# A nanobody against UPF0250 protein CUN60_10795

The binder covers a largely helical surface of UPF0250 protein CUN60_10795, from Pseudomonadota, where small and hydrophobic side chains lie among glutamates, histidines and a lysine. Every structure and effect on binding described here is a prediction model's plausible guess, and none has been measured.

Target sequence: MSENSKMEELLQFPCSFAIKIMGFNHPELIAEVSAIIIKHTEGFNHEKDLQYKLSRAGNYLSITANINATSKAQLDSIYLALNSHPLVKITL

Starting nanobody (VHH): DVQLQASGGGSVQAGGSLRLSCVASQNISSFLFLGWYRQVPGSQRERVALIAARTTIYAGSVEGRFTISRDNAKNSIYLQMNNLKPEDSAVYYCRAEGFGPYWGQGTQVTVSS

A model of the two together, with the target as the first chain:
């Protein structure tokens, strides 16, 4: 059983949830990721709830977005939107 | 210091359309968000629409009727307002956000029944 499947079975909403995103190092990435999350989340503040760092080679940005997850449907919508964006490479 | 100049407001009958424009004094591609807010006297400004590079967000009361867009080459953002209702009457302000909020001077929209 994968660790993600086990954790999903145990999630109680609402809860704090950290979405991890790796995307191309592009000037639009932070704004696009923030907008997607704001569209699906109440109370998200990109200035305090989002952290990012460059990869060692500088080609990618690693982003952590801390949200108040209110349902599985909300999380699914966020992941779907992130995974559809051309600047996003991986979501966890 | 960024200057934002809003225009395109006016009077229109209910069901009508208006297109608002906002021109920035510098390159808008450097901002995280561009948006439109509106205010009725005695109330707080409410967010109507936001746009990042391509992702858009709308207030529920205007979704499906209003469209925000941007033209980086003209340093401009737009709000196309269709099927206008009397409750859409307000002063509309454009806003740019990055390392601080910058506001336009506002443009009045008046919708008569």
């Amino acid at each position: 059983m994968s660790e993600n499947s086990k954790m999903e079975e145990l999630l109680q909403f609402p809860c704090s949830f950290a979405i991890k995103i790796m995307g191309f190092n592009h000037p639009e990435l932070i704004a696009e990721v923030s907008a997607i999350i704001i569209k699906h989340t109440e109370g998200f503040n990109h200035e305090k709830d989002l952290q990012y760092k460059l990869s060692r080679a500088g080609n990618y940005l690693s982003i952590t977005a801390n949200i108040n997850a209110t349902s599985k449907a909300q999380l699914d919508s966020i992941y779907l939107a992130l995974n559809s964006h051309p600047l996003v490479k991986i979501t966890l | 210091d960024v200057q934002l100049q809003a225009s395109g407001g006016g009077s229109v009958q209910a069901g009508g359309s208006l297109r608002l424009s906002c021109v920035a004094s510098q390159n808008i591609s450097s901002f995280l968000f561009l948006g439109w807010y509106r205010q009725v006297p005695g109330s707080q400004r409410e967010r109507v629409a936001l746009i990042a590079a391509r992702t858009t967000i709308y207030a529920g009361s205007v979704e499906g009727r209003f469209t925000i867009s941007r033209d980086n080459a003209k340093n401009s953002i737009y709000l196309q307002m269709n099927n206008l209702k009397p409750e859409d009457s307000a002063v509309y302000y454009c806003r740019a956000e990055g390392f601080g909020p910058y506001w336009g001077q506002g443009t009045q929209v008046t919708v008569s029944s």

Numbering is sequential along each chain and follows no antibody scheme. The binder's CDR1 and CDR2 lie against the target's helical stretch from E28 to K39, with further contacts at H46 and at loop residues H85 and P86. Each candidate carries substitutions in the binder and is compared with the template, the best design so far.

## T to Y at position 55

The binder's T55, in CDR2, hydrogen-bonds to target E32, both through the backbone and otherwise, and rests against A35. By the model's reckoning, the tyrosine variant is a weaker binder than the template. It has no reliable pose, so its contacts are unknown. A large ring probably fits poorly where threonine holds a hydroxyl close to the helix.

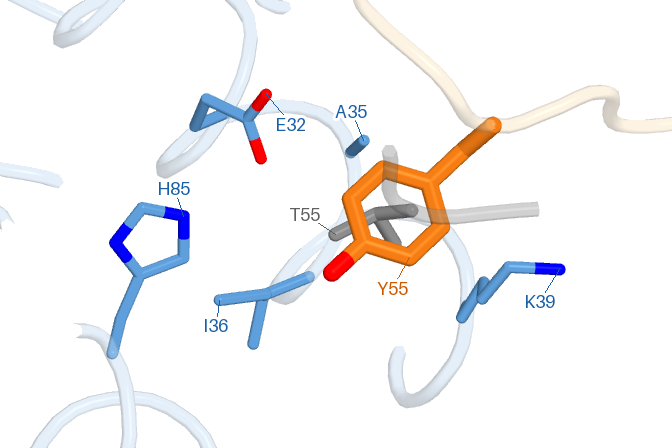
T to Y at position 55 near target E32, A35 and I36, with the old side chain gray, the new one orange and target residues blue. Dashes in these pictures mark polar contacts in a single prediction; the text counts only contacts that most of the models share.

## R to A at position 54 and T to F at position 55

In CDR2, R54 makes a backbone hydrogen bond to target E32 and lies against E32, H85 and P86, while T55 engages E32 and A35. The binder bearing both substitutions is predicted to underperform the template. The model cannot place it with confidence. Losing arginine's reach or replacing threonine with a ring could each be responsible.

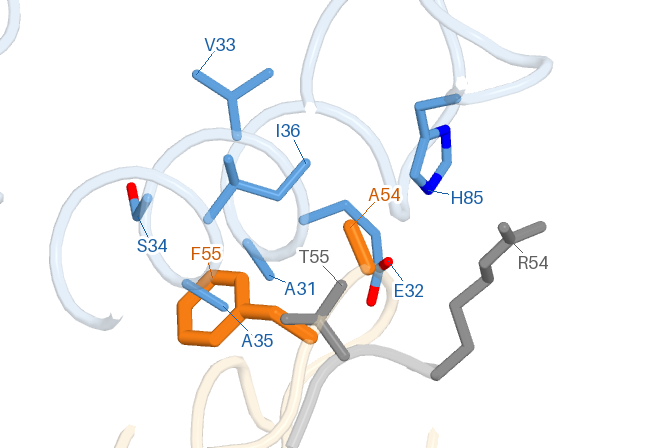
R to A at position 54 and T to F at position 55, laid onto the earlier design's pose near target E32, A35 and H85.

## L to I at position 32

The binder's L32, in CDR1, sits against target A31. The isoleucine variant is annotated as affinity-lowering in the prediction. No dependable pose emerges. Isoleucine is just as hydrophobic but branches nearer the backbone, which suggests that shape matters here.

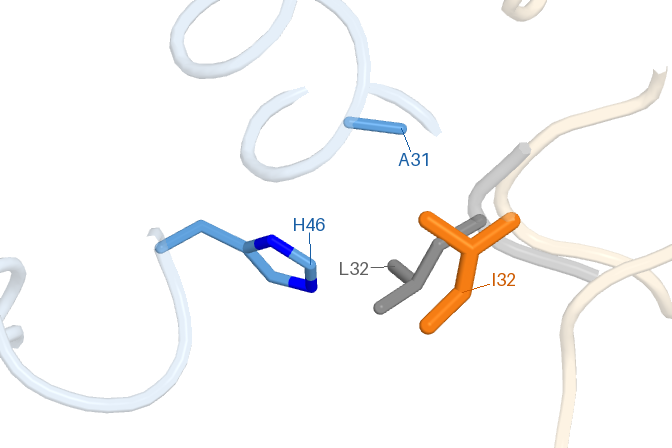
L to I at position 32, with target A31 and H46.

## F to L at position 33 and A to S at position 53

F33 in CDR1 covers target S34, A35, I38 and H46. A53 in CDR2 touches E28 and E32, with a backbone hydrogen bond to the latter. For this binder, the pair is predicted to be about binding-neutral, and the template stays.

L33 only grazes A35, I38 and H46, while S53 keeps the backbone bond and adds hydrogen bonds to E28 and E32. Elsewhere, binder L50 meets I38, G98 forms a backbone hydrogen bond to E47, and E97 no longer sits near that like charge. These gains may offset the lost ring.

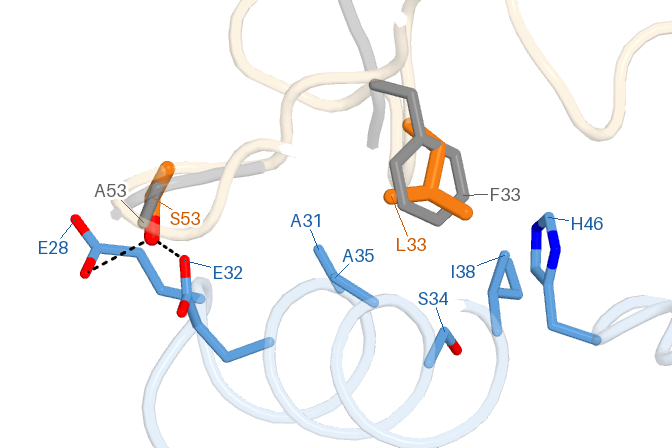
F to L at position 33 and A to S at position 53, with target E28, E32, A35, I38 and H46.

## L to M at position 32 and A to R at position 53

Binder L32 touches target A31, and A53 lies against E28 and E32. By the model's reckoning, this candidate binds more weakly than the template. Its pose is uncertain. Arginine complements the glutamates in charge but may be too large for alanine's place, and methionine may equally be at fault.

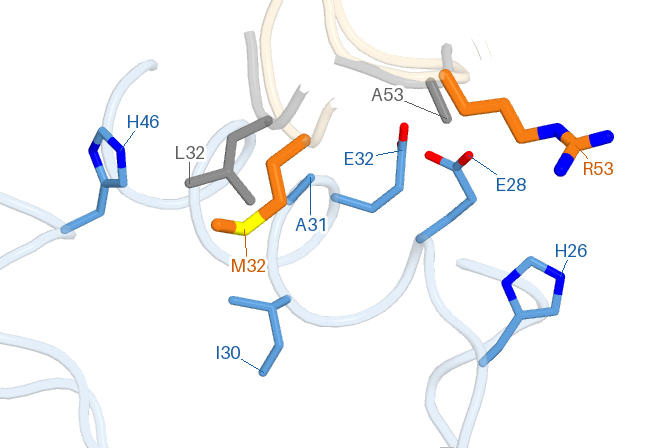
L to M at position 32 and A to R at position 53, with target E28, A31, E32 and H46.

## A to V at position 52 and A to K at position 53

These CDR2 alanines lie against the target helix, A52 at A31 and E32, and A53 at E28 and E32. The binder bearing valine and lysine is expected to underperform the template. The model settles on no clear arrangement. Both side chains grow, so crowding is plausible, though neither can be singled out.

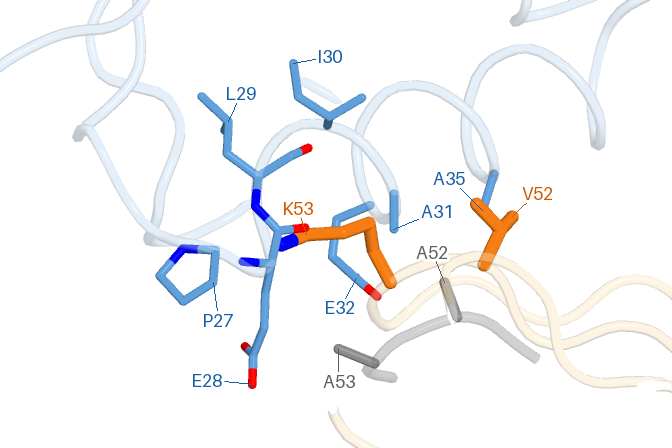
A to V at position 52 and A to K at position 53, laid onto the earlier design's pose near target E28, A31 and E32.

## S to R at position 29

The binder's S29, in CDR1, has no lasting contact with the target. The arginine variant is predicted to be affinity-enhancing and becomes the template. R29 makes no steady contact either, so contacts do not explain the gain. Longer-range attraction to the target's glutamates is one possibility.

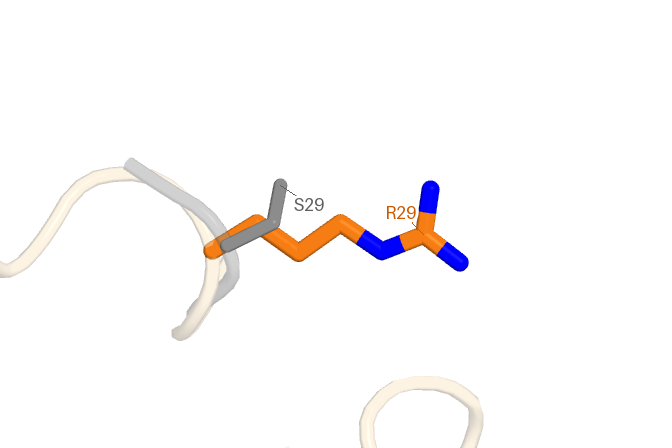
S to R at position 29, with no target residue close enough to be drawn.

## T to I at position 56

In CDR2, T56 forms a backbone hydrogen bond to target K39. For this binder, isoleucine is predicted to hinder binding. I56 merely brushes K39, and the bond is gone. Since that bond involves backbone, the substitution may act by shifting the loop.

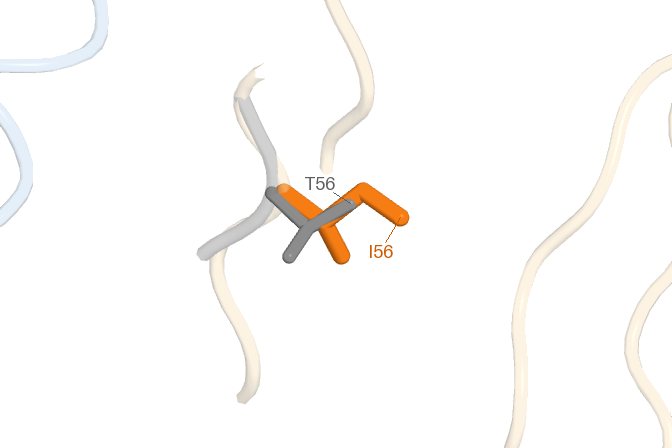
T to I at position 56, with no target residue close enough to be drawn.

## L to N at position 32

In the current template, binder L32 touches target H46 as well as A31. By the model's reckoning, the asparagine variant is a far weaker binder. It cannot be positioned reliably. Asparagine resembles leucine in outline, but its polar amide is probably a poor partner for the methyl group of A31.

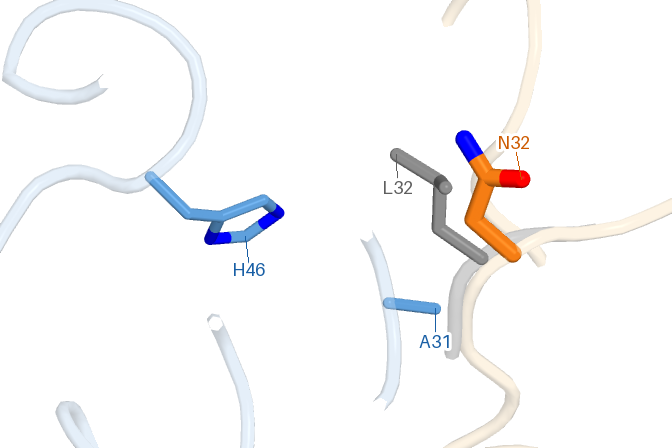
L to N at position 32, with target A31 and H46.

## R to K at position 54 and T to I at position 55

Binder R54 spans target E32, H85 and P86, while T55 hydrogen-bonds to E32 and touches A35 and I36. The binder bearing both substitutions is predicted to fall far short of the template. No trustworthy pose results. Keeping a positive charge and a branched side chain is apparently not enough, and the lost guanidinium, the lost hydroxyl or both may matter.

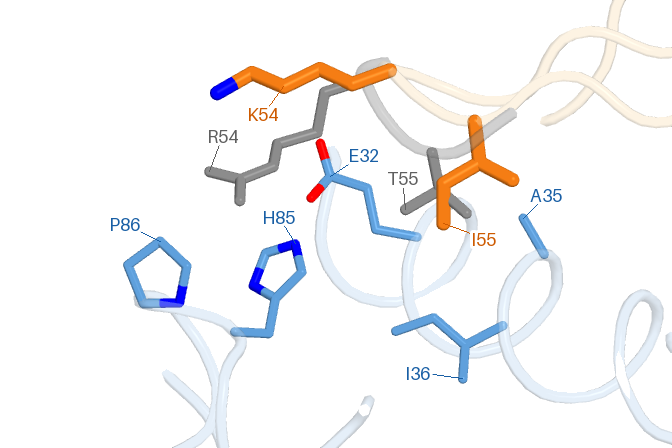
R to K at position 54 and T to I at position 55, with target E32, A35, I36, H85 and P86.

## A to Y at position 52

The binder's A52 sits against target A31 and E32. The tyrosine variant is annotated as strongly affinity-lowering in the prediction. Its placement is unresolved. A methyl group already reaches the helix here, so a ring would likely push CDR2 away.

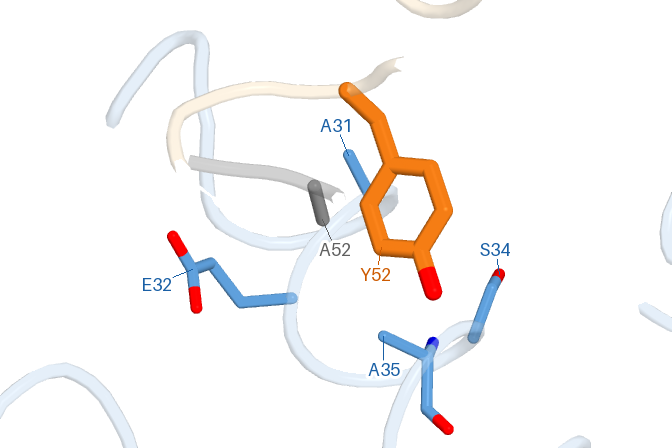
A to Y at position 52, with target A31, E32, S34 and A35.

## L to K at position 32 and E to D at position 97

Binder L32 contacts target A31 and H46, and E97 in CDR3 lies near the like charge of E47. For this binder, the pair is expected to hinder binding severely. The model offers no firm pose. Lysine puts a charge at a hydrophobic contact, while aspartate shortens the acid but keeps its charge. Their effects cannot be separated.

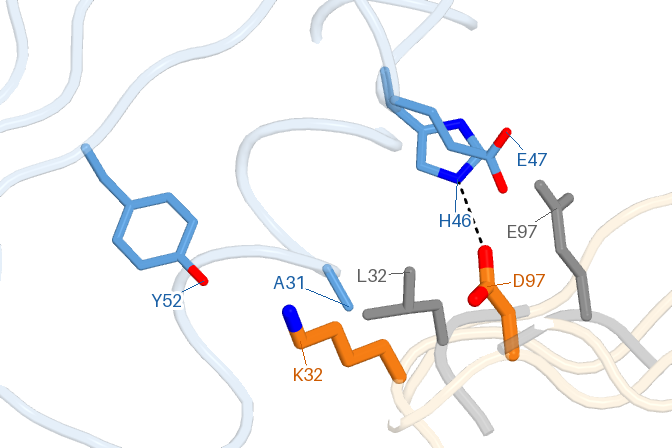
L to K at position 32 and E to D at position 97, with target A31, H46 and E47.

## S to R at position 30 and P to S at position 101

Neither S30 in CDR1 nor P101 in CDR3 touches the target consistently. By the model's reckoning, this candidate is a stronger binder than the template, which it replaces with both substitutions carried forward.

Neither new residue makes a steady contact, and binder R54 loses its contact with target P86, so the contacts leave the gain unexplained. Added positive charge or altered CDR3 flexibility could contribute, but neither substitution is tested alone.

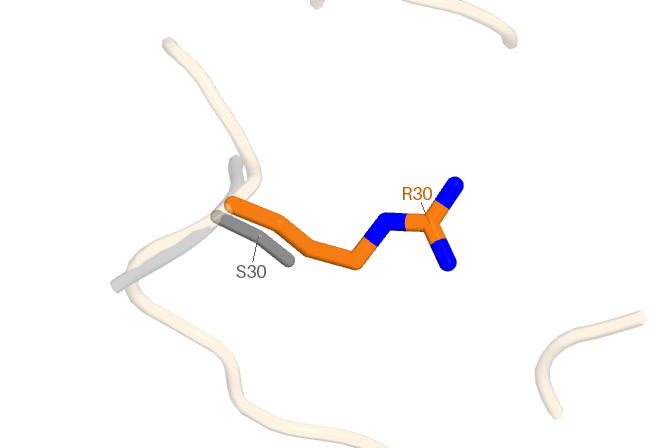
S to R at position 30, with no target residue close enough to be drawn.

## L to N at position 32 with R30 and S101

Binder L32 still rests against target A31 and H46 in the new template. The binder bearing asparagine is predicted to underperform it by a wide margin. Again there is no reliable pose. The same result in a different background supports a preference for leucine's nonpolar surface.

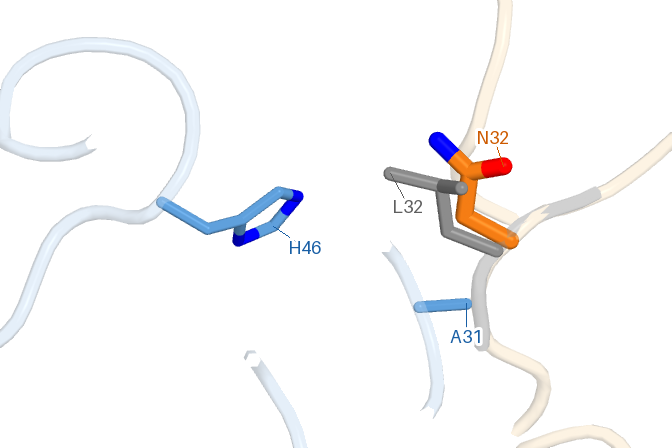
L to N at position 32, with target A31 and H46.

## L to G at position 32 and F to L at position 33

In CDR1, L32 touches target A31 and H46, and F33 covers those residues along with S34, A35 and I38. The variant is predicted to be affinity-lowering.

G32 only skims P27, E28 and A31, and L33 skims A31 and H46. Binder R47 gains contact with I38, R54 with H85, and R95 forms a salt bridge with E47. However, binder A52 leaves A31, A53 stops packing against E32, and T55 loses its backbone bond to E32. Shrinking CDR1's side chains seems to shift the binder and loosen CDR2.

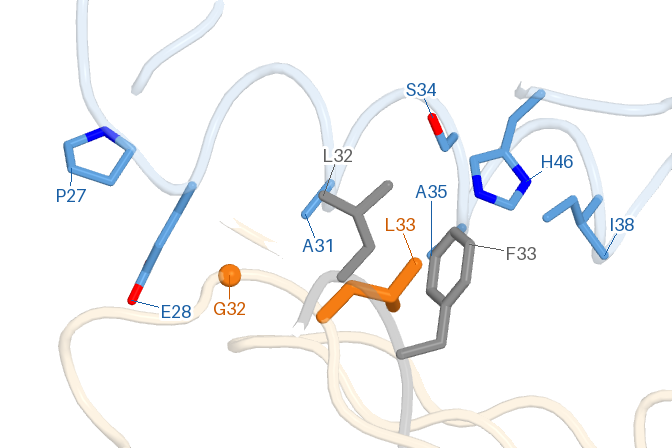
L to G at position 32 and F to L at position 33, with target E28, A31, A35, I38 and H46.

## F to L at position 33

The ring of binder F33 spans target A31, S34, A35, I38 and H46. For this binder, leucine alone is predicted to hinder binding. L33 keeps only A35, although binder R54 regains P86. Leucine appears too small to cover the patch. Serine at position 53 may have compensated in the earlier neutral pair, but that template was also different.

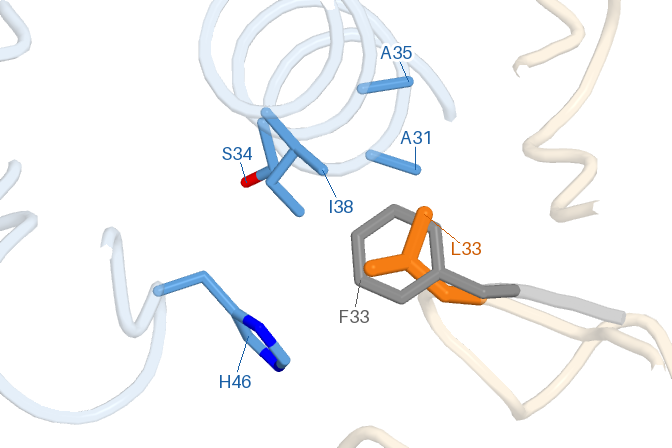
F to L at position 33, with target A31, S34, A35, I38 and H46.

## I to V at position 57

The binder's I57, in CDR2, lies against target A35, I38 and K39. By the model's reckoning, the valine variant is a stronger binder, and it becomes the template. V57 keeps I38 and K39 but gives up A35, and binder T56 loses its backbone bond to K39. The shorter side chain may seat more easily, though the contacts alone do not account for the gain.

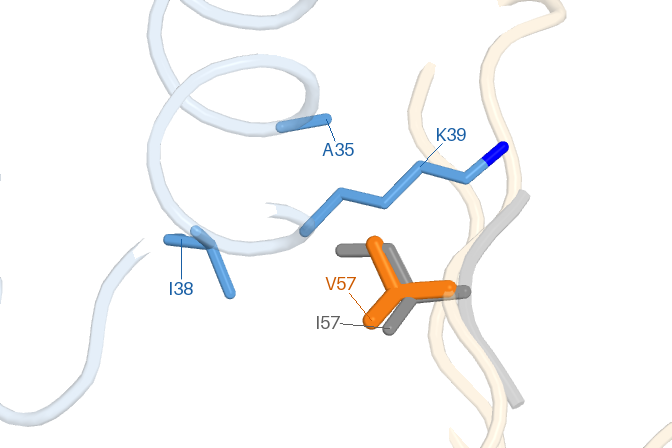
I to V at position 57, with target A35, I38 and K39.

## R to S at position 54

Binder R54 makes a backbone hydrogen bond to target E32 and lies against E32 and P86. The binder bearing serine is expected to underperform the template. S54 keeps the backbone bond and adds a hydrogen bond to E32, but loses the packing against E32 and P86. Arginine's broad surface, perhaps helped by its charge, seems worth more than the added bond.

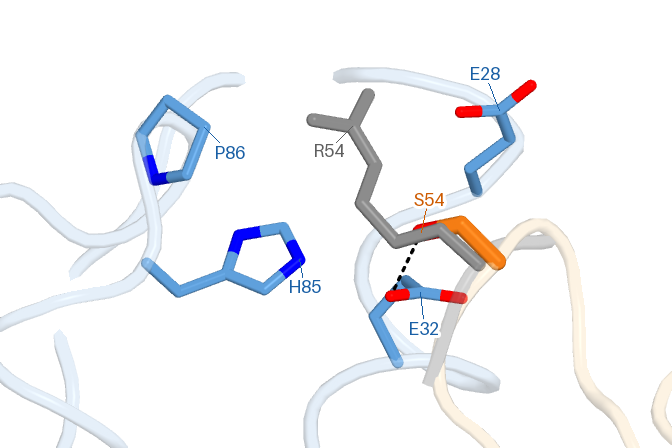
R to S at position 54, with target E28, E32, H85 and P86.

## The final design

The best design carries S to R at positions 29 and 30, I to V at position 57 and P to S at position 101. It is predicted to bind far better than the starting nanobody, with moderate confidence in the modelled interface.

Final sequence: DVQLQASGGGSVQAGGSLRLSCVASQNIRRFLFLGWYRQVPGSQRERVALIAARTTVYAGSVEGRFTISRDNAKNSIYLQMNNLKPEDSAVYYCRAEGFGSYWGQGTQVTVSS

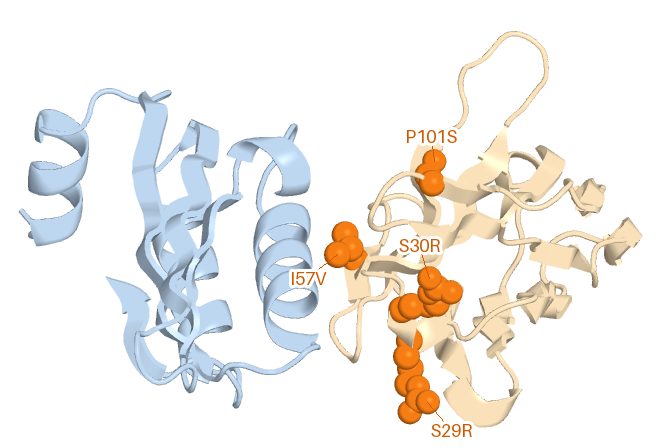
The final complex, with the target pale blue, the binder pale orange and the side chains that differ from the start as orange spheres.

## What this target wants from a binder

The predictions favor hydrophobic cover from CDR1, with leucine at position 32 against target A31 and H46, and phenylalanine at 33 across A31, S34, A35, I38 and H46. In CDR2 they favor small residues at 52 and 53, close to target E32. Alanine serves at both, and serine at 53 is tolerated in the one pairing tried. Arginine at 54 and threonine at 55 complete the hold on E32, reaching P86 and A35 with I36, respectively. Threonine is preferred to isoleucine at 56, and valine to isoleucine at 57, beside target I38 and K39.

Outside the direct contacts, the predictions favor arginine at binder position 29, and arginine at 30 together with serine at 101, for reasons that remain uncertain. They argue against rings at 52 or 55, polar residues or even isoleucine at 32, and trimming 33 or 54. Long basic residues at 53 also fare poorly despite the nearby glutamates, though they appear only alongside other substitutions.